# Nanobody edits against ribosomal protein bL25

The target is bacterial large ribosomal subunit protein bL25: MSNFSLPAETRAKTGKGASRALRREGRVPVVVYGGNAEPVAAHVEEKELVRLLNTGNFFDGEVEIVVDGAAVKTVAKDVAVHPVTDRPEHVDFLRV

Starting nanobody (both chains are numbered sequentially, without an antibody scheme): QVQLVESGGGLVQPGGSLRLSCAASGSISRLKIVGWYRQAPGEQRESVASMYHGDITEYADSVKGRFTISRDNAKNTVALQMNSLKPEDTAVYYCHALRLRRGDIYDYWGQGTQVTVSS

The two are predicted to dock like this:
Amino acid sequence: MSNFSLPAETRAKTGKGASRALRREGRVPVVVYGGNAEPVAAHVEEKELVRLLNTGNFFDGEVEIVVDGAAVKTVAKDVAVHPVTDRPEHVDFLRV
Amino acid sequence: QVQLVESGGGLVQPGGSLRLSCAASGSISRLKIVGWYRQAPGEQRESVASMYHGDITEYADSVKGRFTISRDNAKNTVALQMNSLKPEDTAVYYCHALRLRRGDIYDYWGQGTQVTVSS
Repeated sequence: MSNFSLPAETRAKTGKGASRALRREGRVPVVVYGGNAEPVAAHVEEKELVRLLNTGNFFDGEVEIVVDGAAVKTVAKDVAVHPVTDRPEHVDFLRV
Repeated sequence: QVQLVESGGGLVQPGGSLRLSCAASGSISRLKIVGWYRQAPGEQRESVASMYHGDITEYADSVKGRFTISRDNAKNTVALQMNSLKPEDTAVYYCHALRLRRGDIYDYWGQGTQVTVSS
């Protein structure tokens, strides 16, 4: 069973451009939704996310998102990558 | 900017049915997540039903087996079929949508429609 932990920090939901600023700082915007609760916007360290993606099992197991010290069990649902650089632009997670 | 407009609320007797509808307007082409929330007076807003990726649904335990969420992608509408209504279902019902674009999150709420279940 694949079990990953990914530290995250909350952020305000924002409009166009805010996510690009985060990515320039080495952070990838994420959203956590489902579980009969409102979506939470956060961001994670790109280096750590890429490490997990490169395992080949990121989408097959549970990912524990640690949001400001509080753990939330999720499964990864989708990753958006830049069409030229293949760097992750966004990941969304479904609470389980 | 997307606007969500709910319809179908009203007064109904216990055991009755209502069908809520939510129409999206504006220039939005796709909604990633759609759902219904409700809020009774003096209570926190709670999730009622959600639909992800068109096929995956979640329901609050209190409405499972009685409520059904559905989506018409061609008309960009979302419906909530509410059967076997109880006085505890009395609330303002809100349509909710979430759009994800390159990491930016756009969160949309309707104005709400009142559902009252009373004899």

All structures and outcomes below are computational predictions, and none has been tested by experiment.

## Trial 1: Asp107→Gln

With Asp107→Gln in CDR3, the modelled interaction gets stronger. The aspartate forms a salt bridge with target Lys13, whereas the neutral glutamine only grazes target Pro39. Nearby, binder Ile105 leaves target Lys13 and gains a backbone-to-backbone hydrogen bond with target Thr14. The benefit may therefore come from how the loop settles, more than from the glutamine's own contacts. This design becomes the parent for further edits.

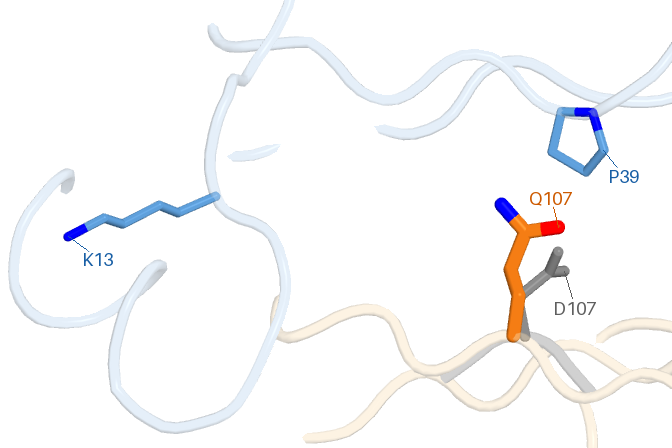
Asp107→Gln near target Lys13 and Pro39, with the old side chain in gray, the new one in orange and target residues in blue. Dashes in these pictures mark polar contacts in a single prediction; some don't hold up in repeat predictions, and the text doesn't count them.

## Trial 2: Gly103→Arg/Asp104→Ser

Gly103→Arg/Asp104→Ser gives a far poorer predicted binder. In the parent's CDR3, the Gly103 backbone hydrogen-bonds to target Arg11 and Ser19, while Asp104 bonds to target Gly17 and Ser19. Neither replacement can be placed reliably. Adding a bulky cation and removing an acid plausibly suits this basic patch badly, but the two effects cannot be separated.

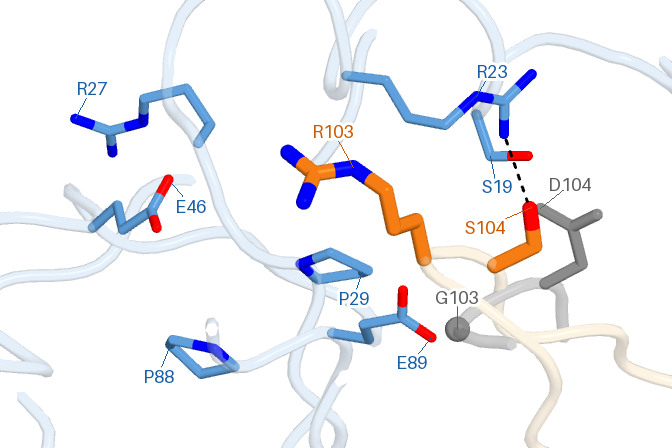
Gly103→Arg/Asp104→Ser with target residues including Ser19, Arg23 and Glu89.

## Trial 3: Asp104→Val

Asp104→Val alone weakens the modelled interaction. Valine still rests against target Gly15 and Lys16, but the hydrogen bonds to target Gly17 and Ser19 vanish. Binder Tyr106 also leaves target Gly15, although Gly103 gains a backbone bond to target His90. This spot, where a target loop meets a helix, seems to favor a hydrogen-bond acceptor over a hydrocarbon side chain.

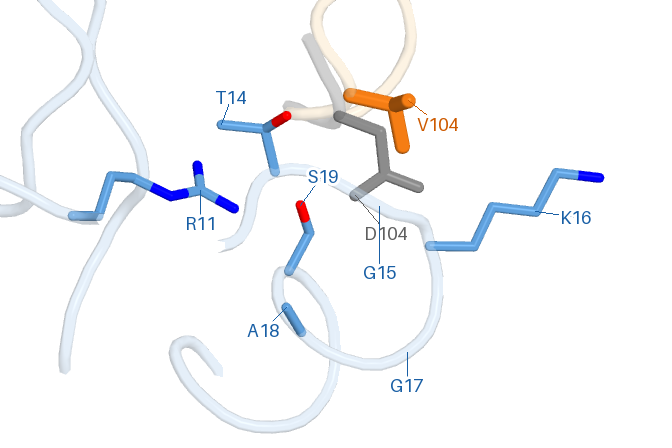
Asp104→Val beside target Gly15, Lys16, Gly17 and Ser19.

## Trial 4: Tyr52→His

The CDR2 edit Tyr52→His makes the nanobody a poorer predicted binder. The tyrosine lies against target Tyr33, Gly34 and Leu94, and the model finds no dependable arrangement for histidine. A smaller, more polar ring probably covers this largely nonpolar surface less well, so Tyr52 stays.

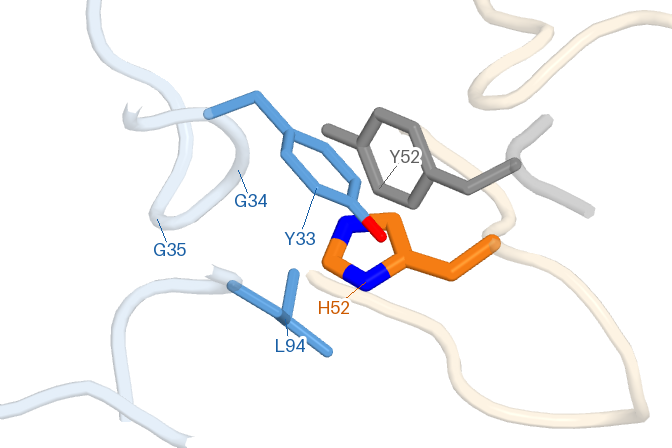
Tyr52→His next to target Tyr33, Gly34, Gly35 and Leu94.

## Trial 5: Ile56→Phe

Ile56→Phe, also in CDR2, leaves the modelled interaction essentially unchanged. Isoleucine only brushes target Lys77, while phenylalanine reaches target Leu94. However, binder Tyr52 loses its own contact with that leucine, and binder Lys32 loses its salt bridge to target Asp78 and its packing against target Asp92. Gains and losses appear to cancel, and the parent is retained.

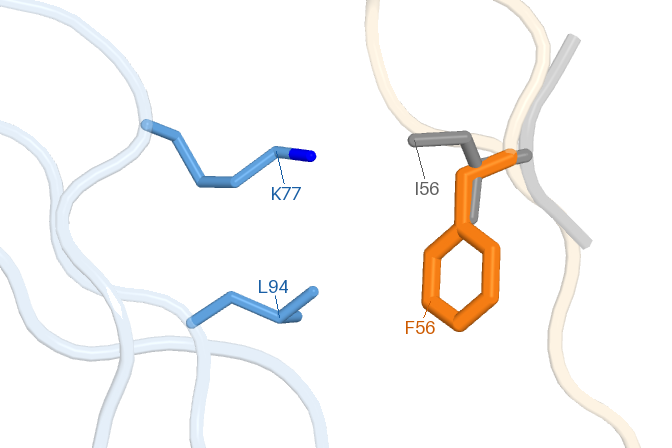
Ile56→Phe with target Lys77 and Leu94.

## Trial 6: Ile33→Glu/Leu100→Ile

The pair Ile33→Glu/Leu100→Ile yields a better predicted binder. In CDR1, binder Ile33 touches target Tyr33, but the glutamate has no lasting partner. In CDR3, Leu100 contacts target Val31 and His90, whereas isoleucine contacts target Val31, Tyr33 and Asp92. Binder Leu98 also reaches target Tyr33, and binder Arg102 settles against target His90, while framework Tyr37 and Arg45 lose target Glu38.

A closer fit of CDR3 on the target's strands could explain the gain, although neither edit is tested alone. Both are carried forward in the new parent.

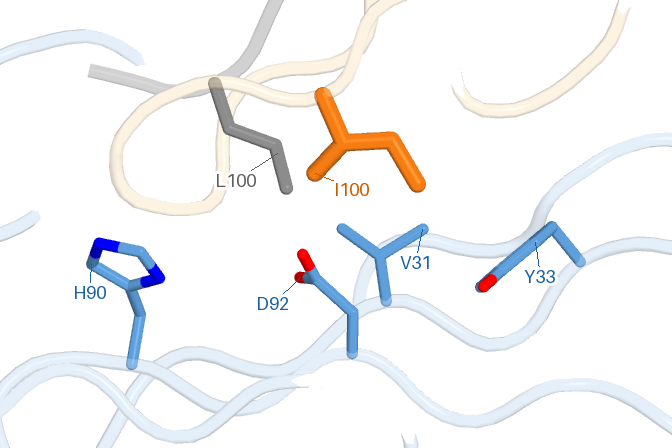
Leu100→Ile among target Val31, Tyr33, His90 and Asp92.

## Trial 7: Gly103→Arg/Ile105→Val

Under Gly103→Arg/Ile105→Val, the modelled interaction becomes much weaker. In the parent, Gly103 bonds through its backbone to target Arg11, and Ile105 spans a hydrophobic patch of target Val31, Pro39, Val40 and Ala41. The variant's geometry is too uncertain to assign contacts at either position. Crowding by arginine and poorer filling by the shorter valine are both possible causes.

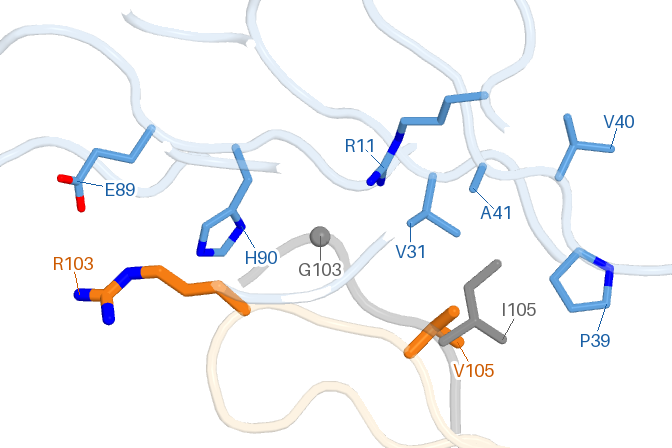
Gly103→Arg/Ile105→Val laid onto the parent's pose, with target Arg11, Val31, Pro39, Val40 and Ala41.

## Trial 8: Gly103→Ile/Asp104→Gln

A much poorer predicted binder results from Gly103→Ile/Asp104→Gln. Binder Ile103 keeps the backbone bond to target Arg11 and adds packing against target Arg11, Thr14, Gly15, Ser19 and Pro29. Binder Gln104, however, loses the aspartate's hydrogen bond to the target Gly15 backbone and makes only glancing contact. The added packing does not compensate, perhaps because the loop needs glycine's conformational freedom, the acid at 104, or both.

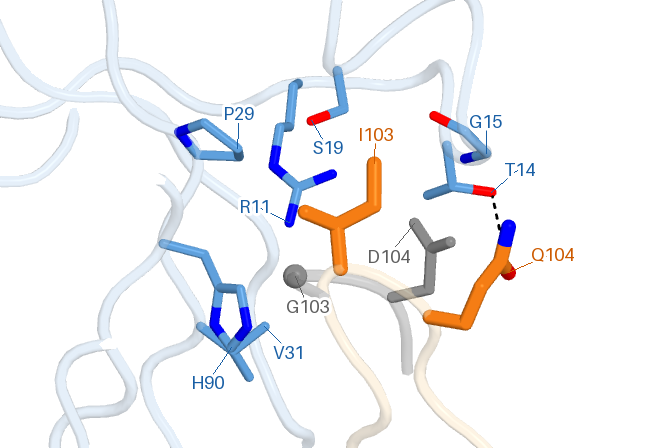
Gly103→Ile/Asp104→Gln near target Arg11, Thr14, Gly15, Ser19 and Pro29.

## Trial 9: Ile100→Tyr/Gly103→Phe

Ile100→Tyr/Gly103→Phe sharply weakens the modelled interaction. The parent's Ile100 fits against target Val31, Tyr33 and Asp92, and its Gly103 bonds to target Arg11. Neither aromatic replacement has a trustworthy position. The rings may be too large for this stretch of CDR3, though either edit could be responsible.

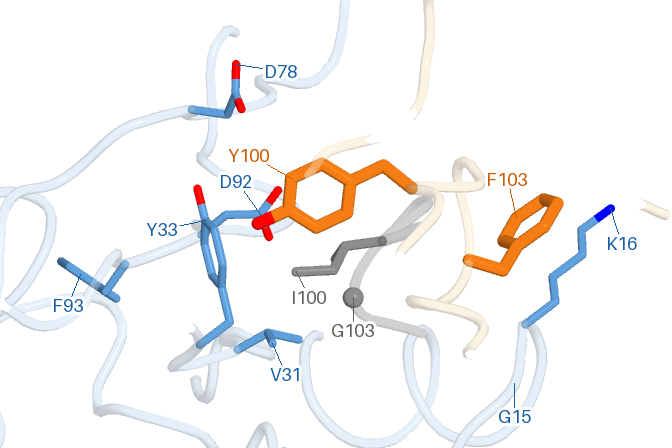
Ile100→Tyr/Gly103→Phe laid onto the parent's pose, with target residues including Gly15, Val31, Tyr33 and Asp92.

## Trial 10: Leu98→Val/Arg102→Leu

With Leu98→Val/Arg102→Leu in CDR3, the design is a far poorer predicted binder. The shorter Val98 keeps target Pro39 but no longer reaches target Tyr33. Leu102 touches target His90 as arginine does, but carries no charge. Binder Gln107 loses a hydrogen bond it makes to target Glu38 in this parent, while binder Tyr52 gains one to target Gly35 and binder Asp104 forms a salt bridge with target Arg11. The lost reach or charge may matter, but these mixed changes do not readily explain so large a drop.

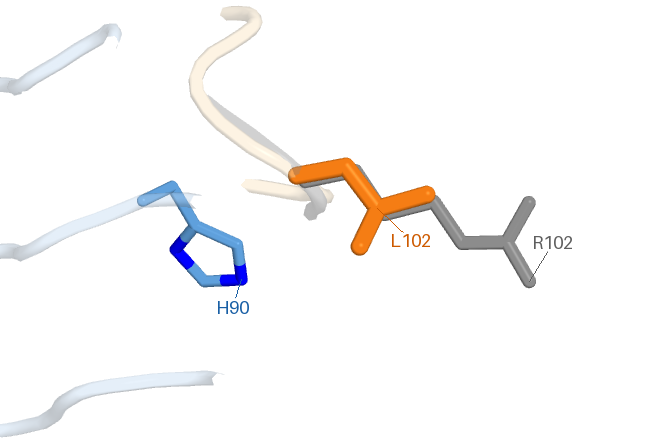
Arg102→Leu beside target His90.

## Trial 11: Lys32→Val/Arg102→Lys

After Lys32→Val/Arg102→Lys, the modelled interaction is about as strong as before. Valine in CDR1 keeps the contact with target Tyr33 but gives up the salt bridges to target Asp78 and Asp92. Binder Lys102 preserves both the positive charge and the contact with target His90. The salt bridges thus seem dispensable, unless the second edit offsets their loss. Neither edit is kept.

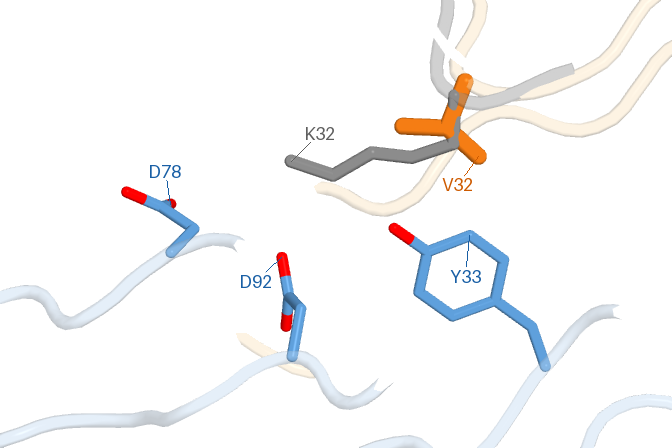
Lys32→Val with target Tyr33, Asp78 and Asp92.

## Trial 12: Lys32→Ile/Ile105→Val

The modelled interaction is far weaker with Lys32→Ile/Ile105→Val. Binder Ile32 touches target Tyr33 and Asp92 but cannot form salt bridges. Binder Val105 holds target Val31 and Ala41 while losing Pro39 and Val40, and binder Gln107 loses its bond to target Glu38. Since trial 11 tolerates the loss of the same salt bridges, the underfilled hydrophobic patch at 105 is the likelier cause, although a cost from Ile32 is not excluded.

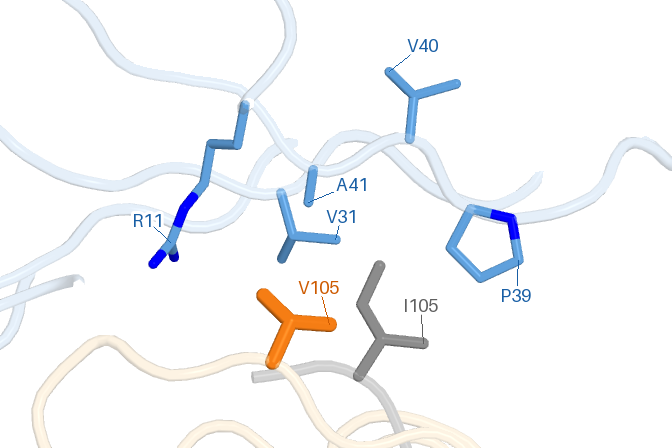
Ile105→Val against target Val31, Pro39, Val40 and Ala41.

## Trial 13: Arg102→Tyr/Gly103→Arg

Arg102→Tyr/Gly103→Arg produces a much poorer predicted binder. In the parent these neighbors engage target His90 and Arg11, respectively, but in the variant their placement is unresolved. Net charge is unchanged, which points toward bulk, loop shape or the location of the charge as the difficulty.

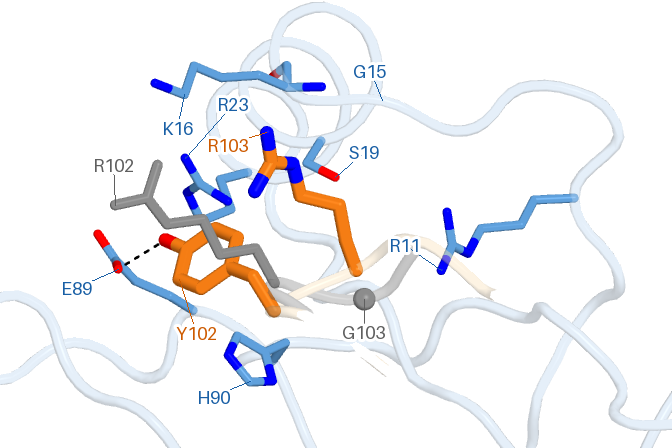
Arg102→Tyr/Gly103→Arg with target residues including Arg11, Arg23, Glu89 and His90.

## Trial 14: Ile100→Lys/Gly103→Thr

Ile100→Lys/Gly103→Thr greatly weakens the modelled interaction. The nanobody shifts on the target, and its Lys100 trades target Val31 and Tyr33 for salt bridges with target Asp78 and Asp92. Binder Thr103 sits by target Arg23 and Glu89, without glycine's bond to target Arg11. Binder Lys32 and His53 also lose target Tyr33, while framework contacts with target Glu38 return. The new ion pairs apparently cannot make up for the disrupted packing.

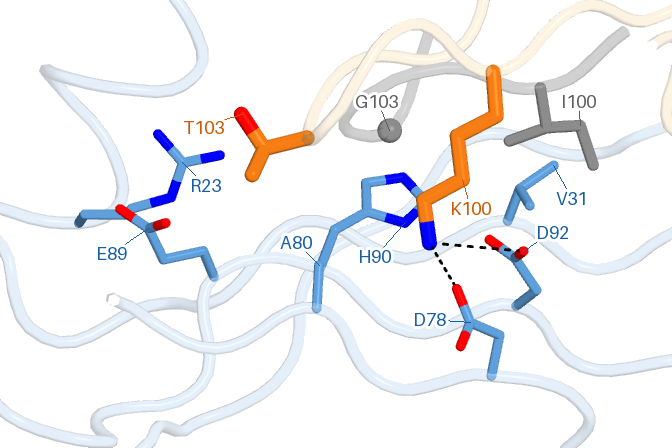
Ile100→Lys/Gly103→Thr with target Arg23, Val31, Asp78, Glu89 and Asp92.

## Trial 15: Lys32→Ile/Glu58→Tyr

The variant Lys32→Ile/Glu58→Tyr is a poorer predicted binder. Its Ile32 retains only target Tyr33, and its Ile100 loses target Asp92. In CDR2, Tyr58 lies along target Gly35 and Asn36 and bonds to the target Arg95 backbone, but forfeits the glutamate's hydrogen bond to the target Gly35 backbone. That glycine-rich loop may prefer a carboxylate, though Ile32 could equally account for the decline.

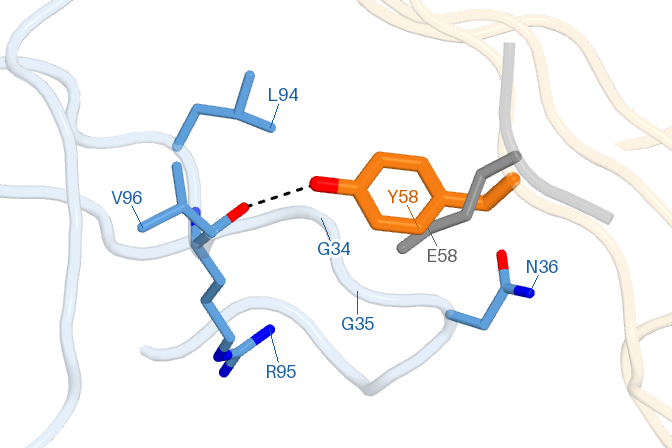
Glu58→Tyr near target Gly35, Asn36 and Arg95.

## Trial 16: Ile56→Arg/Glu58→Asp

Combining Ile56→Arg/Glu58→Asp in CDR2 strengthens the modelled interaction. Where isoleucine merely skims target Lys77 and Leu94, arginine lies against Leu94 and hydrogen-bonds to the target Arg95 backbone. The shorter Asp58 keeps the bond to the target Gly35 backbone. Binder Tyr52 gains a bond to that backbone too, and the binder Tyr59 backbone bonds to target Asn36. Meanwhile, binder His53 loses target Tyr33 and Lys77, and binder Ile105 loses target Val40.

The richer hydrogen-bond network probably outweighs these losses, though the credit belongs to the pair. This variant becomes the parent.

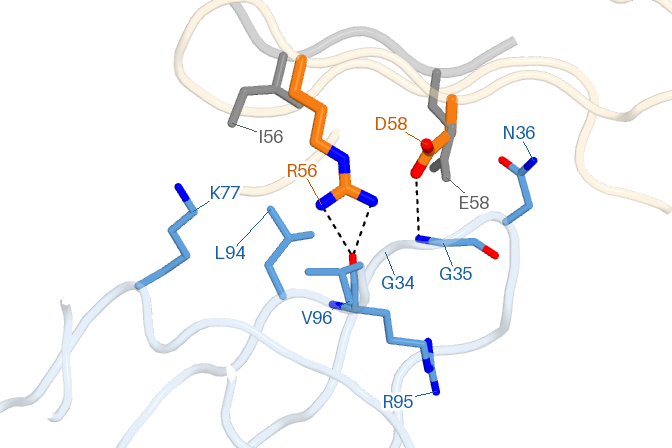
Ile56→Arg/Glu58→Asp with target Gly35, Asn36, Leu94 and Arg95.

## Trial 17: Asp104→Glu

Asp104→Glu makes no appreciable difference to the modelled interaction. Glutamate preserves the hydrogen bond to the target Gly15 backbone and adds a salt bridge with target Arg11, a hydrogen bond to target Ser19 and contact with target Thr14. Either acid seems adequate here, and the contacts do not explain why the additions bring no gain. The parent keeps Asp104.

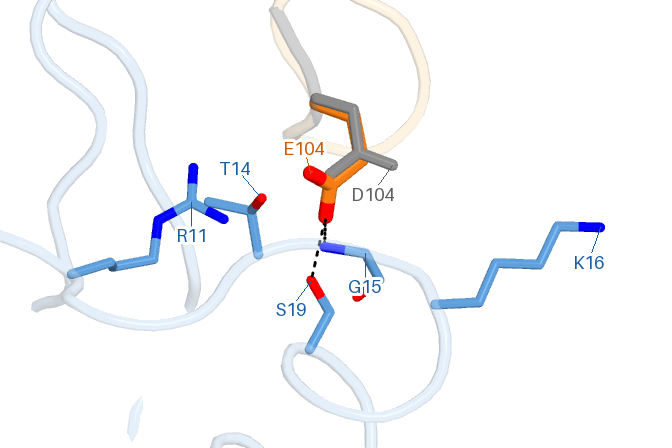
Asp104→Glu among target Arg11, Thr14, Gly15 and Ser19.

## Final design and target preferences

The best design comes from trial 16 and carries Ile33→Glu/Ile56→Arg/Glu58→Asp/Leu100→Ile/Asp107→Gln. It is a far better predicted binder than the starting nanobody, and its interface is modelled with moderate confidence.

Final sequence: QVQLVESGGGLVQPGGSLRLSCAASGSISRLKEVGWYRQAPGEQRESVASMYHGDRTDYADSVKGRFTISRDNAKNTVALQMNSLKPEDTAVYYCHALRIRRGDIYQYWGQGTQVTVSS

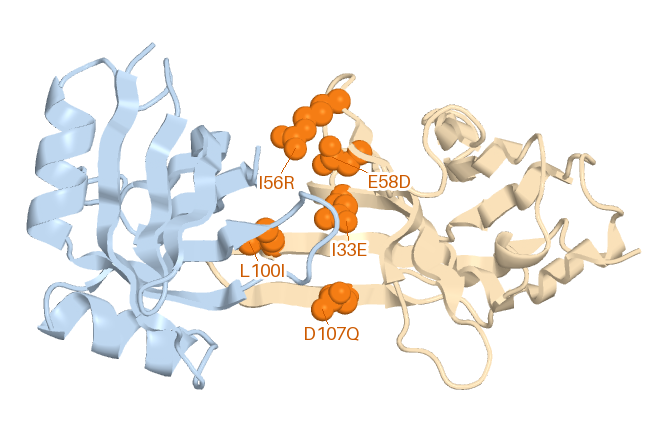
The final complex, with the target in pale blue, the nanobody in pale orange and side chains that differ from the start as orange spheres.

The predictions favor a CDR3 whose aliphatic side chains, Leu98, Ile100 and Ile105, cover target Val31, Tyr33, Pro39 and Ala41. Near target Arg11 and Gly15, they favor glycine at binder position 103 followed by an acid at 104. Every variant lacking Gly103 fares far worse, although each also carries another edit. Either arginine or lysine appears acceptable at binder position 102, against target His90, and glutamine is preferred to aspartate at 107.

In CDR2, the predictions favor Tyr52 against target Gly34 and Leu94, together with the Arg56 and Asp58 pair, which hydrogen-bonds to the backbone of target Arg95 and Gly35. The salt bridges from binder Lys32 look less important.

Changes to avoid in the binder are valine at 104 and histidine at 52 and, on the evidence of paired edits, any side chain at 103, shorter side chains at 98 or 105, and tyrosine or lysine at 100. Extra salt bridges alone are no reliable route to stronger predicted binding on this target.